The starting design was an antibody Fv modelled against an HTH cro/C1-type domain-containing protein, resting mainly on the target's helices.

Target sequence: MRNKLIDKAIGMVGSQQKLAEICNVKQPSVWAWLHGKKKPSATSAKRIELATNGAIQANKLRPDLHEIFGEV

Starting design: VH: EVQLVESGGGLVQPGGSLRLSCAASGFTISNEQIHWVRQAPGKGLEWVAYIFPKWGIISYADSVKGRFTISADTSKNTAYLQMNSLRAEDTAVYYCARLWTGNYRRYSRAYWGQGTLVTVSS VL: DIQMTQSPSSLSASVGDRVTITCRASQSTNLPPAWYQQKPGKAPKLLIYSDSNLQSGVPSRFSGSRSGTDFTLTISSLQPEDFATYYCQQSYFFIVTFGQGTKVEIK

Here is the predicted structure of the unmutated complex.
């Protein structure tokens, strides 16, 4: 199942490789996120949020981590 | 009230080192982006680096990469800028700051310290 | 990398004048710009964030706007306390960039 938020992030930064560089991971990790094989780490989710100036929110990438990313 | 207080500036020879401190009060630095911005005499603002301590995220301007290291000690609520291999063009007032960087829902206010002068001269 | 080209570098104006300062980003971003005011010997202070939002305590004569990669700060009626240097700020992929500044002086 394709992850729409990761797909949007890839489009915003230009490529899967660029998103991997932004997240300080290898490109296969981004591919795995895109195809729903793995979830981005808490740190990767935050880096995506910061790099996209909040257009892709960490709490939307990882709704299961609401204790970390929950809004107060 | 939010305060940022820089210290550690002074006169140093080219090739020397200095460590700047940014002591924060009125907020906890762990969940904040803490920036260093410098201003050479009579010149404009130049961003240097930031740290986001909770996330371990660090970024540097190209002009200082490899020479400067930003860090934080959250138990002391203090950020640091270690400046090595100093050059004459590093002469500036160094500010620590919380800047507006687009994550506005949580950080709508910017705060600047008073600055500390670093002079790199023979 | 983002280059921020601010113009003019200086201007002379009289109290009551309408003043316009422009900042151009070298490429499009989704990051809202910010504007800072700095008086001699003082740290900068935030005027405008997220394109057109005024920081608390900033007079309504200050306004900001955006058209594409062009960002504009306007002072509708210049006051004596507005003689200062103004900087635009942009962020892009963890890098922060300031414009080179615009000094507003008494004519």
């Amino acid at each position: 199942m394709r992850n729409k938020l990761i797909d949007k992030a890839i489009g915003m930064v230009g490529s899967q490789q660029k998103l991997a560089e932004i997240c300080n991971v290898k490109q296969p990790s981004v591919w795995a996120w895109l195809h729903g094989k793995k979830k981005p780490s808490a740190t990767s989710a935050k880096r995506i949020e910061l790099a996209t100036n909040g257009a892709i929110q960490a709490n939307k990438l990882r709704p299961d981590l609401h204790e970390i990313f929950g809004e107060v | 009230e939010v305060q940022l207080v820089e210290s550690g500036g002074g006169l140093v020879q080219p090739g020397g080192s200095l460590r700047l401190s940014c002591a924060a009060s009125g907020f906890t630095i762990s969940n904040e982006q803490i920036h260093w911005v410098r201003q050479a005499p009579g010149k404009g603002l130049e961003w240097v680096a930031y740290i986001f301590p909770k996330w371990g995220i660090i970024s540097y301007a190209d002009s200082v990469k490899g020479r400067f290291t930003i860090s934080a000690d959250t138990s002391k609520n203090t950020a640091y800028l270690q400046m090595n291999s100093l050059r004459a063009e590093d002469t500036a007032v160094y500010y620590c700051a919380r800047l507006w960087t687009g994550n506005y829902r949580r950080y709508s206010r910017a705060y600047w310290g008073q600055g500390t002068l670093v002079t790199v001269s023979s | 990398d983002i280059q921020m080209t601010q113009s003019p570098s200086s201007l002379s104006a009289s109290v009551g004048d309408r003043v316009t300062i422009t900042c151009r980003a070298s490429q499009s971003t989704n990051l809202p710009p910010a504007w800072y005011q700095q008086k001699p010997g003082k740290a900068p202070k935030l005027l405008i964030y997220s394109d057109s939002n005024l920081q608390s305590g900033v007079p309504s004569r200050f306004s900001g706007s955006r058209s594409g990669t062009d960002f504009t700060l306007t002072i509708s009626s210049l006051q004596p306390e507005d003689f200062a240097t103004y900087y635009c700020q942009q962020s892009y992929f963890f890098i922060v960039t300031f414009g080179q500044g615009t000094k507003v002086e008494i004519k």

Binder residues carry H: (heavy) or L: (light) and are numbered sequentially along each chain; unprefixed residues belong to the target. In CDR-H2, H:Phe52, H:Trp55 and H:Ile57 covered the helix bearing Lys46, Arg47 and Leu50. L:Phe93 and L:Phe94 of CDR-L3 lay around Ile22, while L:Leu31 of CDR-L1 met the loop residue Asn53.

All structures and outcomes here were computed, and none was tested experimentally. Each mutant was built on, and compared with, the best design so far, called the template.

## Mutant 1

H:Trp55, which lay against Ala42, Thr43, Lys46, Ile68 and Phe69, was changed to Tyr. The mutant was a poorer predicted binder and could not be placed reliably on the target. Tyrosine's smaller ring probably could not cover the broad patch that the indole spanned.

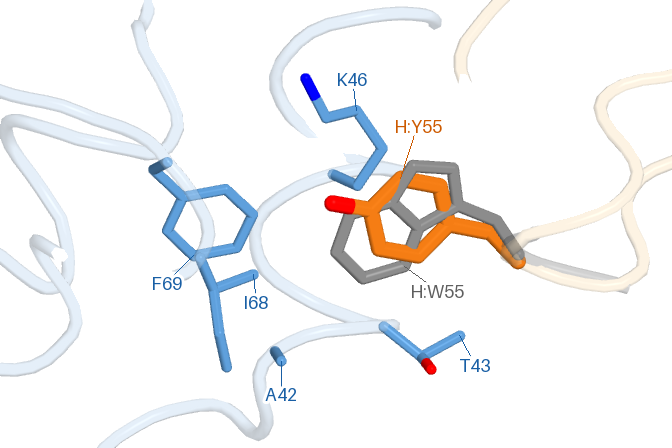
H:Trp55 to Tyr near Ala42, Thr43, Lys46, Ile68 and Phe69, with the old side chain gray, the new one orange and target residues blue. Throughout, dashed lines are the polar contacts of just the one model drawn; some don't hold up in repeat predictions, and the text doesn't count them.

## Mutant 2

H:Arg106 in CDR-H3, which had no consistent target contact, was changed to Phe. This was predicted to be neutral, and the template stayed. The ring found no lasting partner either, suggesting that this position contributed little.

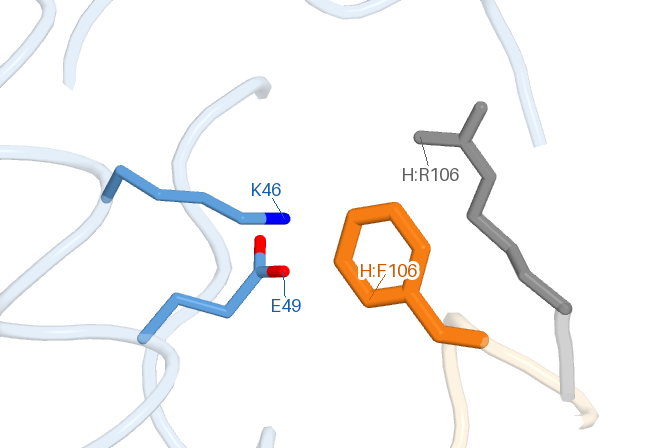
H:Arg106 to Phe, with Lys46 and Glu49.

## Mutant 3

H:Trp55 was changed to Met, and L:Phe93, which touched Val13, Lys18 and Ile22, to Trp. The pair was expected to reduce affinity, and no dependable binding pose emerged. Flexible methionine may have been a poor substitute for the flat indole, or the larger ring may have crowded CDR-L3.

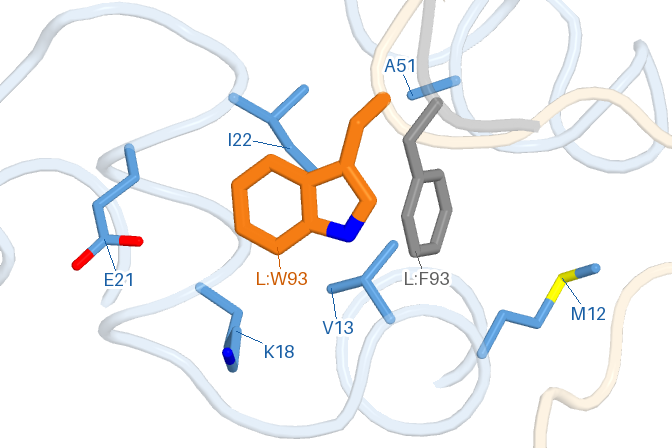
L:Phe93 to Trp among Met12, Val13, Lys18, Glu21, Ile22 and Ala51.

## Mutant 4

L:Phe93 was changed to His, and L:Phe94, nestled among Ile22, Arg47, Leu50 and Ala51, to Asp. Together they were predicted to be deleterious, leaving the pose uncertain. Polar side chains on this largely nonpolar surface would probably have shed water with little compensation.

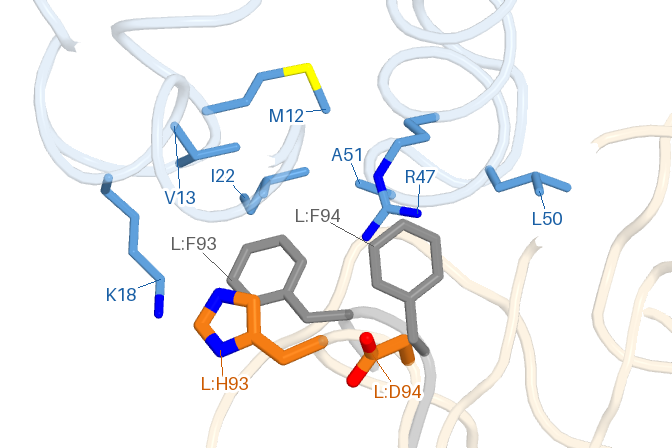
L:Phe93 to His and L:Phe94 to Asp, overlaid on the template's pose near Val13, Lys18, Ile22, Arg47, Leu50 and Ala51.

## Mutant 5

H:Lys54, which only grazed Ile68, was changed to Val, and H:Trp55, on its patch between Ala42 and Phe69, to Asp. The result was a poorer predicted binder without a well-defined placement. Losing the indole was again a plausible cause, though the valine's share was unknown.

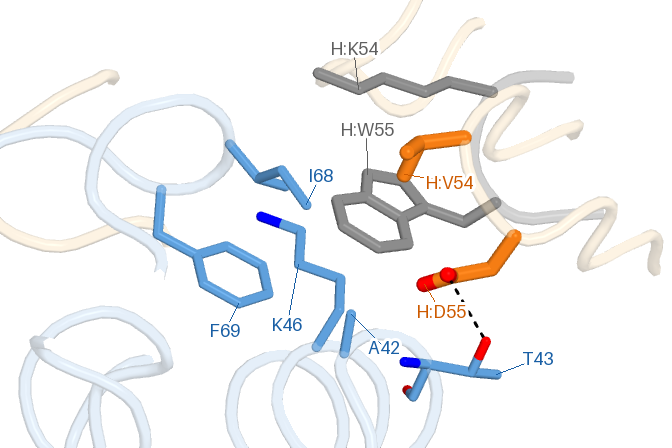
H:Lys54 to Val and H:Trp55 to Asp, with Ala42, Thr43, Lys46, Ile68 and Phe69.

## Mutant 6

H:Asn103 in CDR-H3, which brushed Lys46 and Glu49, was changed to Val, and L:Phe93, against Val13, Lys18 and Ile22, also to Val. These changes were expected to enhance affinity, and the mutant became the template. H:Val103 settled against Glu49, while L:Val93 traded the ring's contacts for a main-chain hydrogen bond with the Ala51 backbone. A smaller side chain may have let CDR-L3 approach more closely, but either change could have supplied the gain.

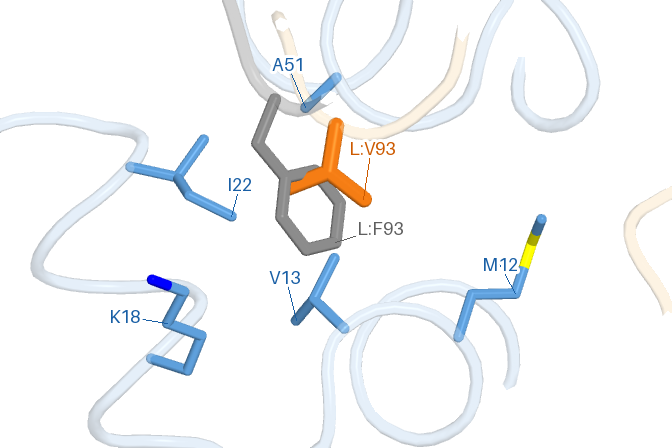
L:Phe93 to Val beside Met12, Val13, Lys18, Ile22 and Ala51.

## Mutant 7

L:Ser91, whose backbone hydrogen-bonded to Asn53, was changed to Gly, and L:Val93, backbone-bonded to Ala51, to Leu. This gave a better predicted binder, which became the template. Both hydrogen bonds survived, and leucine added packing against Val13 and Ala51. Its longer reach may have filled nonpolar space, while glycine may have eased the loop's conformation; the effects were not separated.

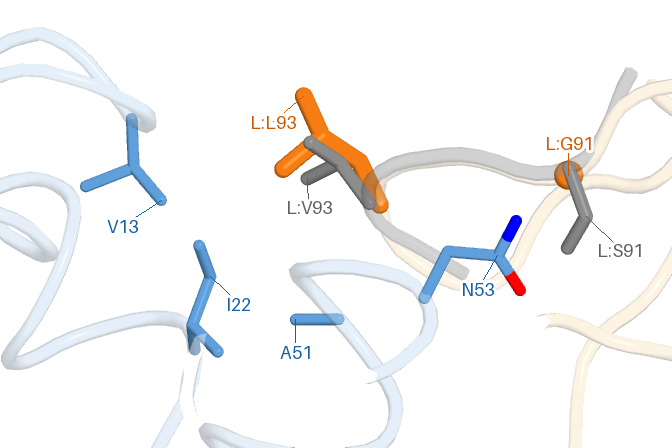
L:Ser91 to Gly and L:Val93 to Leu, with Val13, Ile22, Ala51 and Asn53.

## Mutant 8

L:Tyr92, which lay on Met12 and Thr52 and hydrogen-bonded to the Met12 backbone, was changed to Phe. The change was predicted to be beneficial and was carried forward. The ring kept both neighbours without the hydrogen bond, and L:Leu93 exchanged its packing on Ala51 for Ile22. The hydroxyl's bond perhaps had not repaid the cost of taking it out of water.

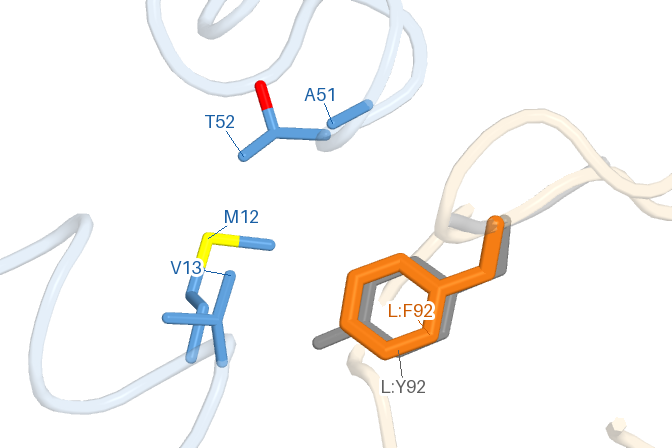
L:Tyr92 to Phe near Met12, Val13, Ala51 and Thr52.

## Mutant 9

H:Ile57, by then touching Arg47 and Leu50, was changed to Val, and H:Thr101 in CDR-H3, hydrogen-bonded to Asn53, to Ser. Trimming both was expected to enhance affinity, and this mutant took over as the template. Valine kept only Leu50, and serine preserved the Asn53 bond. Elsewhere, H:Lys54 gained a hydrogen bond to the Ile68 backbone, and L:Leu93 lost Ile22. The smaller residues may have let the heavy chain seat better, though neither was tested alone.

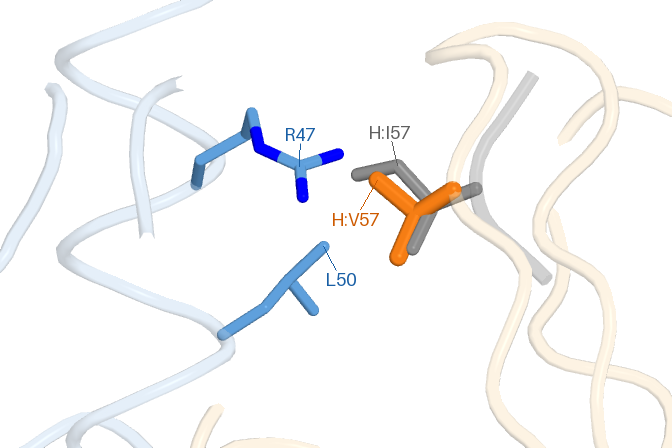
H:Ile57 to Val beside Arg47 and Leu50.

## Mutant 10

L:Leu31, resting on Asn53, was changed to Lys, and L:Phe94, among Ile22, Arg47, Leu50 and Ala51, to Val. The mutant was a much poorer predicted binder, with no trustworthy pose. Valine may have left the ring's site underfilled, and lysine may have brought an unpartnered charge to the interface.

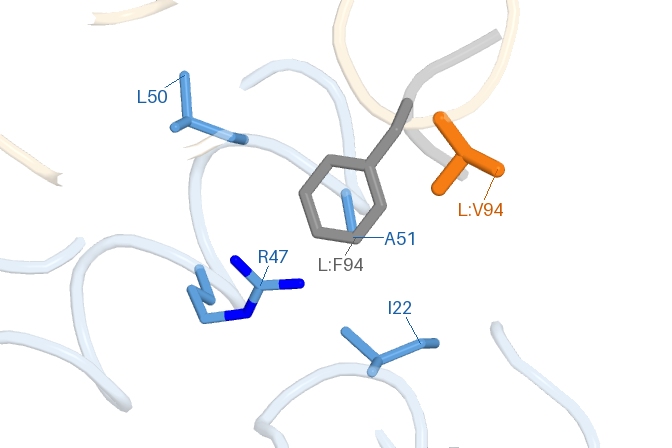
L:Phe94 to Val, overlaid on the template's pose with Ile22, Arg47, Leu50 and Ala51.

## Mutant 11

H:Gly102, whose backbone hydrogen-bonded to Asn53, was changed to Ser, and L:Leu31, also against Asn53, to Phe. The combination was predicted to be strongly deleterious. Serine bonded to Asn53's side chain and backbone, both new residues leaned on it, and H:Val57 reached Arg47. However, H:Gln33 lost its contact with Leu50, and H:Lys54 its bond to Ile68. Extra bulk around Asn53 may have shifted the binder, so more local contact did not mean a better fit.

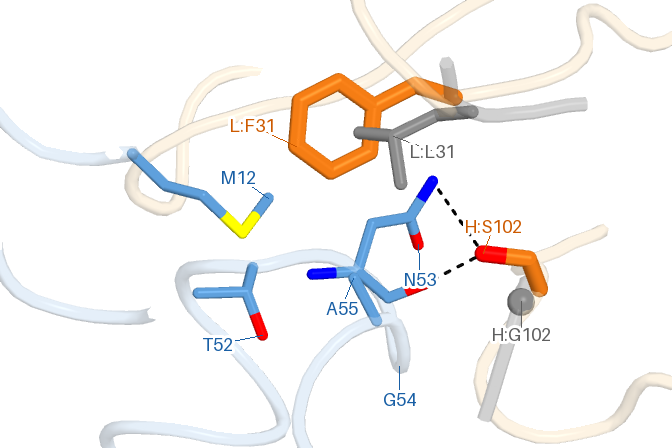
H:Gly102 to Ser and L:Leu31 to Phe, with Met12, Thr52, Asn53, Gly54 and Ala55.

## Mutant 12

L:Phe92, lying on Met12 and Thr52, was changed to Val. This was expected to reduce affinity sharply. Valine only skimmed Ala51 and Thr52, and the H:Lys54 bond to Ile68 disappeared. The side chain was apparently too short to reach Met12.

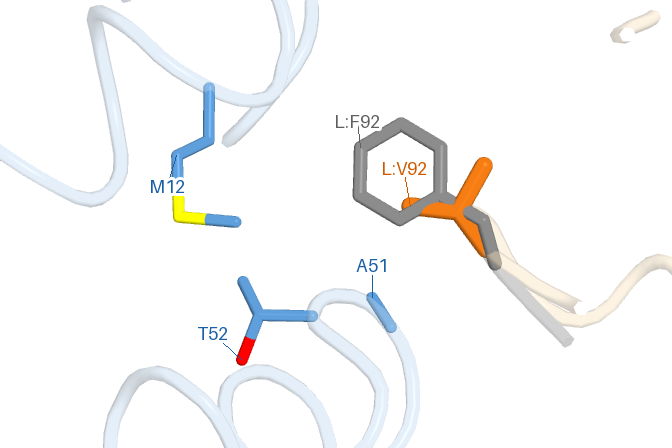
L:Phe92 to Val near Met12, Ala51 and Thr52.

## Mutant 13

L:Phe92, on Met12 and Thr52, and L:Phe94, among Ile22, Arg47, Leu50 and Ala51, were both changed to Leu. A far poorer predicted binder resulted. L:Leu92 lost Met12 and L:Leu94 lost Arg47, each keeping its other neighbours. H:Val57 picked up Arg47, but the H:Lys54 bond to Ile68 was gone. Hydrophobicity alone seemed insufficient, with at least one site needing a ring's reach.

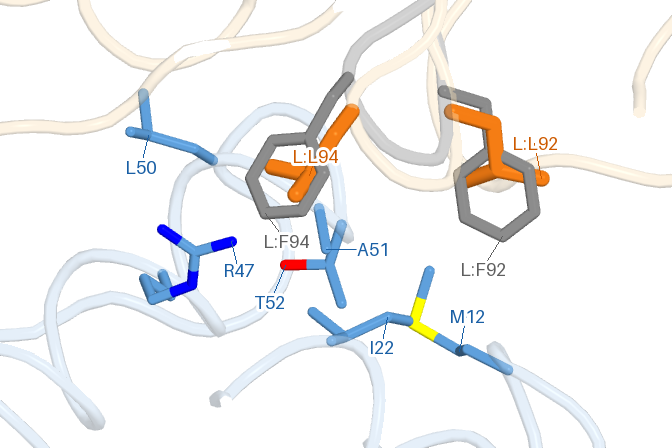
L:Phe92 to Leu and L:Phe94 to Leu, with Met12, Ile22, Arg47, Leu50, Ala51 and Thr52.

## Mutant 14

L:Phe94, in contact with Ile22, Arg47, Leu50 and Ala51, was changed to Glu. The change was predicted to be highly deleterious. Glutamate lost Ile22, made only glancing contact with the others and formed no salt bridge with Arg47. Despite that nearby positive charge, the site appeared to need nonpolar bulk.

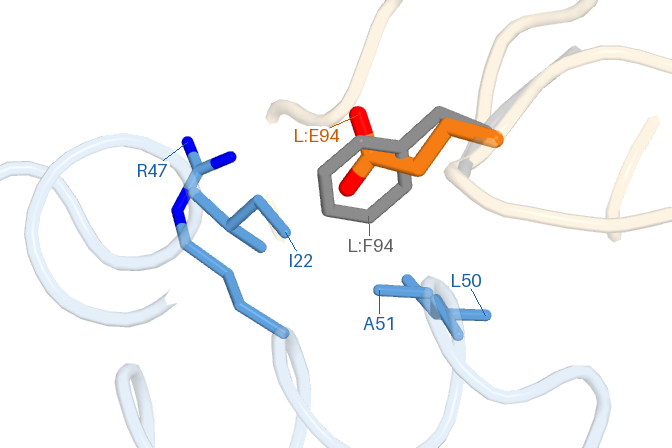
L:Phe94 to Glu among Ile22, Arg47, Leu50 and Ala51.

## Mutant 15

H:Tyr107 in CDR-H3, which lay against Glu71 and hydrogen-bonded to it, was changed to Phe, and L:Phe92, on Met12 and Thr52, to Arg. The pair was expected to reduce affinity greatly, and the binder's position became uncertain. Phenylalanine lacked the hydroxyl for Glu71, and arginine would have put a charge beside nonpolar Met12; either could have been responsible.

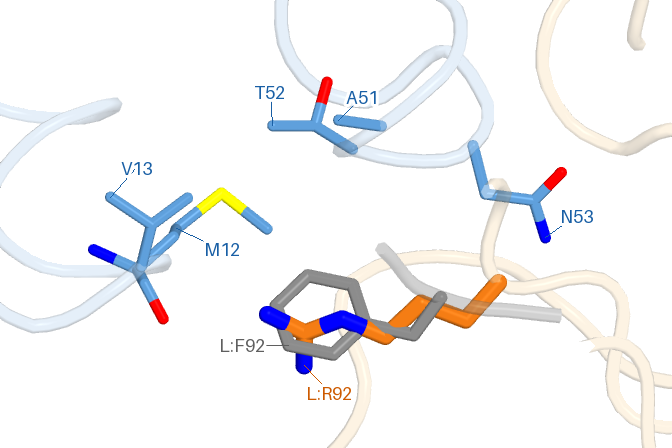
L:Phe92 to Arg, overlaid on the template's pose with Met12, Val13, Ala51, Thr52 and Asn53.

## Mutant 16

H:Arg109 in CDR-H3, which formed a salt bridge with Glu71, was changed to Tyr. This made a much poorer predicted binder. Tyrosine held no stable contact, and although H:Tyr107 gained Asn53, the links from H:Gln33 to Leu50, H:Lys54 to Ile68 and H:Ser101 to Asn53 were lost. The charge pair had probably helped position the heavy chain.

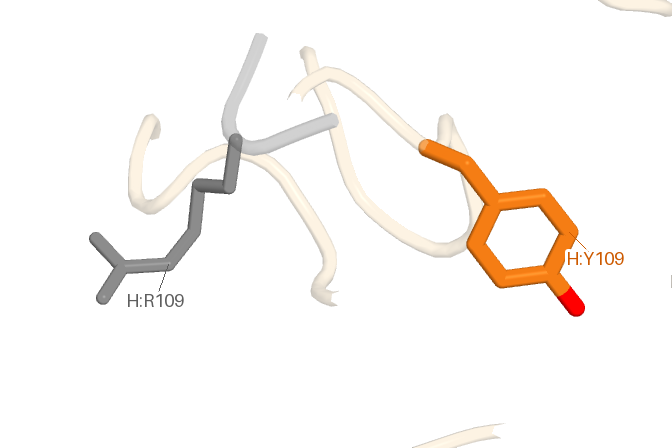
H:Arg109 to Tyr, with the template overlaid on the mutant's pose and no target residue near enough to draw.

## The final design

Mutant 9 was the best overall, a far better predicted binder than the start, with a confidently modelled interface. It carried H:Ile57 to Val, H:Thr101 to Ser, H:Asn103 to Val, L:Ser91 to Gly, L:Tyr92 to Phe and L:Phe93 to Leu.

Final design: VH: EVQLVESGGGLVQPGGSLRLSCAASGFTISNEQIHWVRQAPGKGLEWVAYIFPKWGVISYADSVKGRFTISADTSKNTAYLQMNSLRAEDTAVYYCARLWSGVYRRYSRAYWGQGTLVTVSS VL: DIQMTQSPSSLSASVGDRVTITCRASQSTNLPPAWYQQKPGKAPKLLIYSDSNLQSGVPSRFSGSRSGTDFTLTISSLQPEDFATYYCQQGFLFIVTFGQGTKVEIK

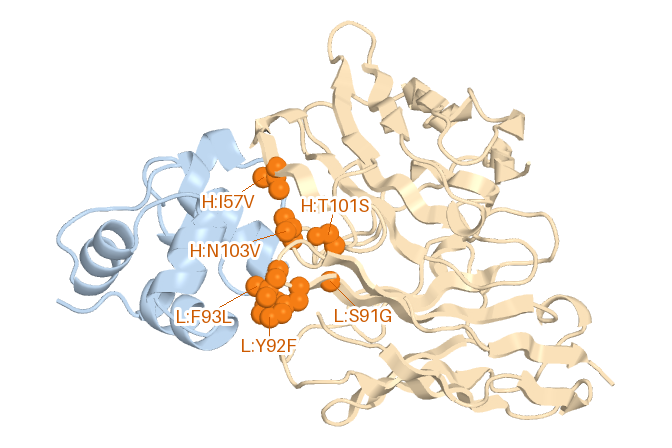
The whole final complex, with the target pale blue, the binder pale orange and side chains that differ from the start as orange spheres.

## What this target wants

The predictions favored large aromatics at three sites: H:Trp55 across the patch from Ala42 to Phe69, L:Phe92 on Met12 and Thr52, and L:Phe94 among Ile22, Arg47, Leu50 and Ala51. H:Phe52, never varied, covered Lys46 and Leu50. Aliphatic residues were favored alongside them, though only in paired changes: L:Leu93 on Val13 with its backbone bonded to Ala51, H:Val57 on Leu50, and H:Val103 on Glu49 and Leu50.

The favored polar contacts centred on two loop residues. Asn53 took hydrogen bonds from the small H:Ser101, H:Gly102 and L:Gly91, with L:Leu31 beside it, while Glu71 paired with the positive H:Arg109 and with H:Tyr107. H:Lys54 added a bond to the Ile68 backbone.

The predictions argued against shrinking the three aromatics or replacing them with charged residues, against removing the Glu71 salt bridge and, more tentatively, against adding bulk around Asn53.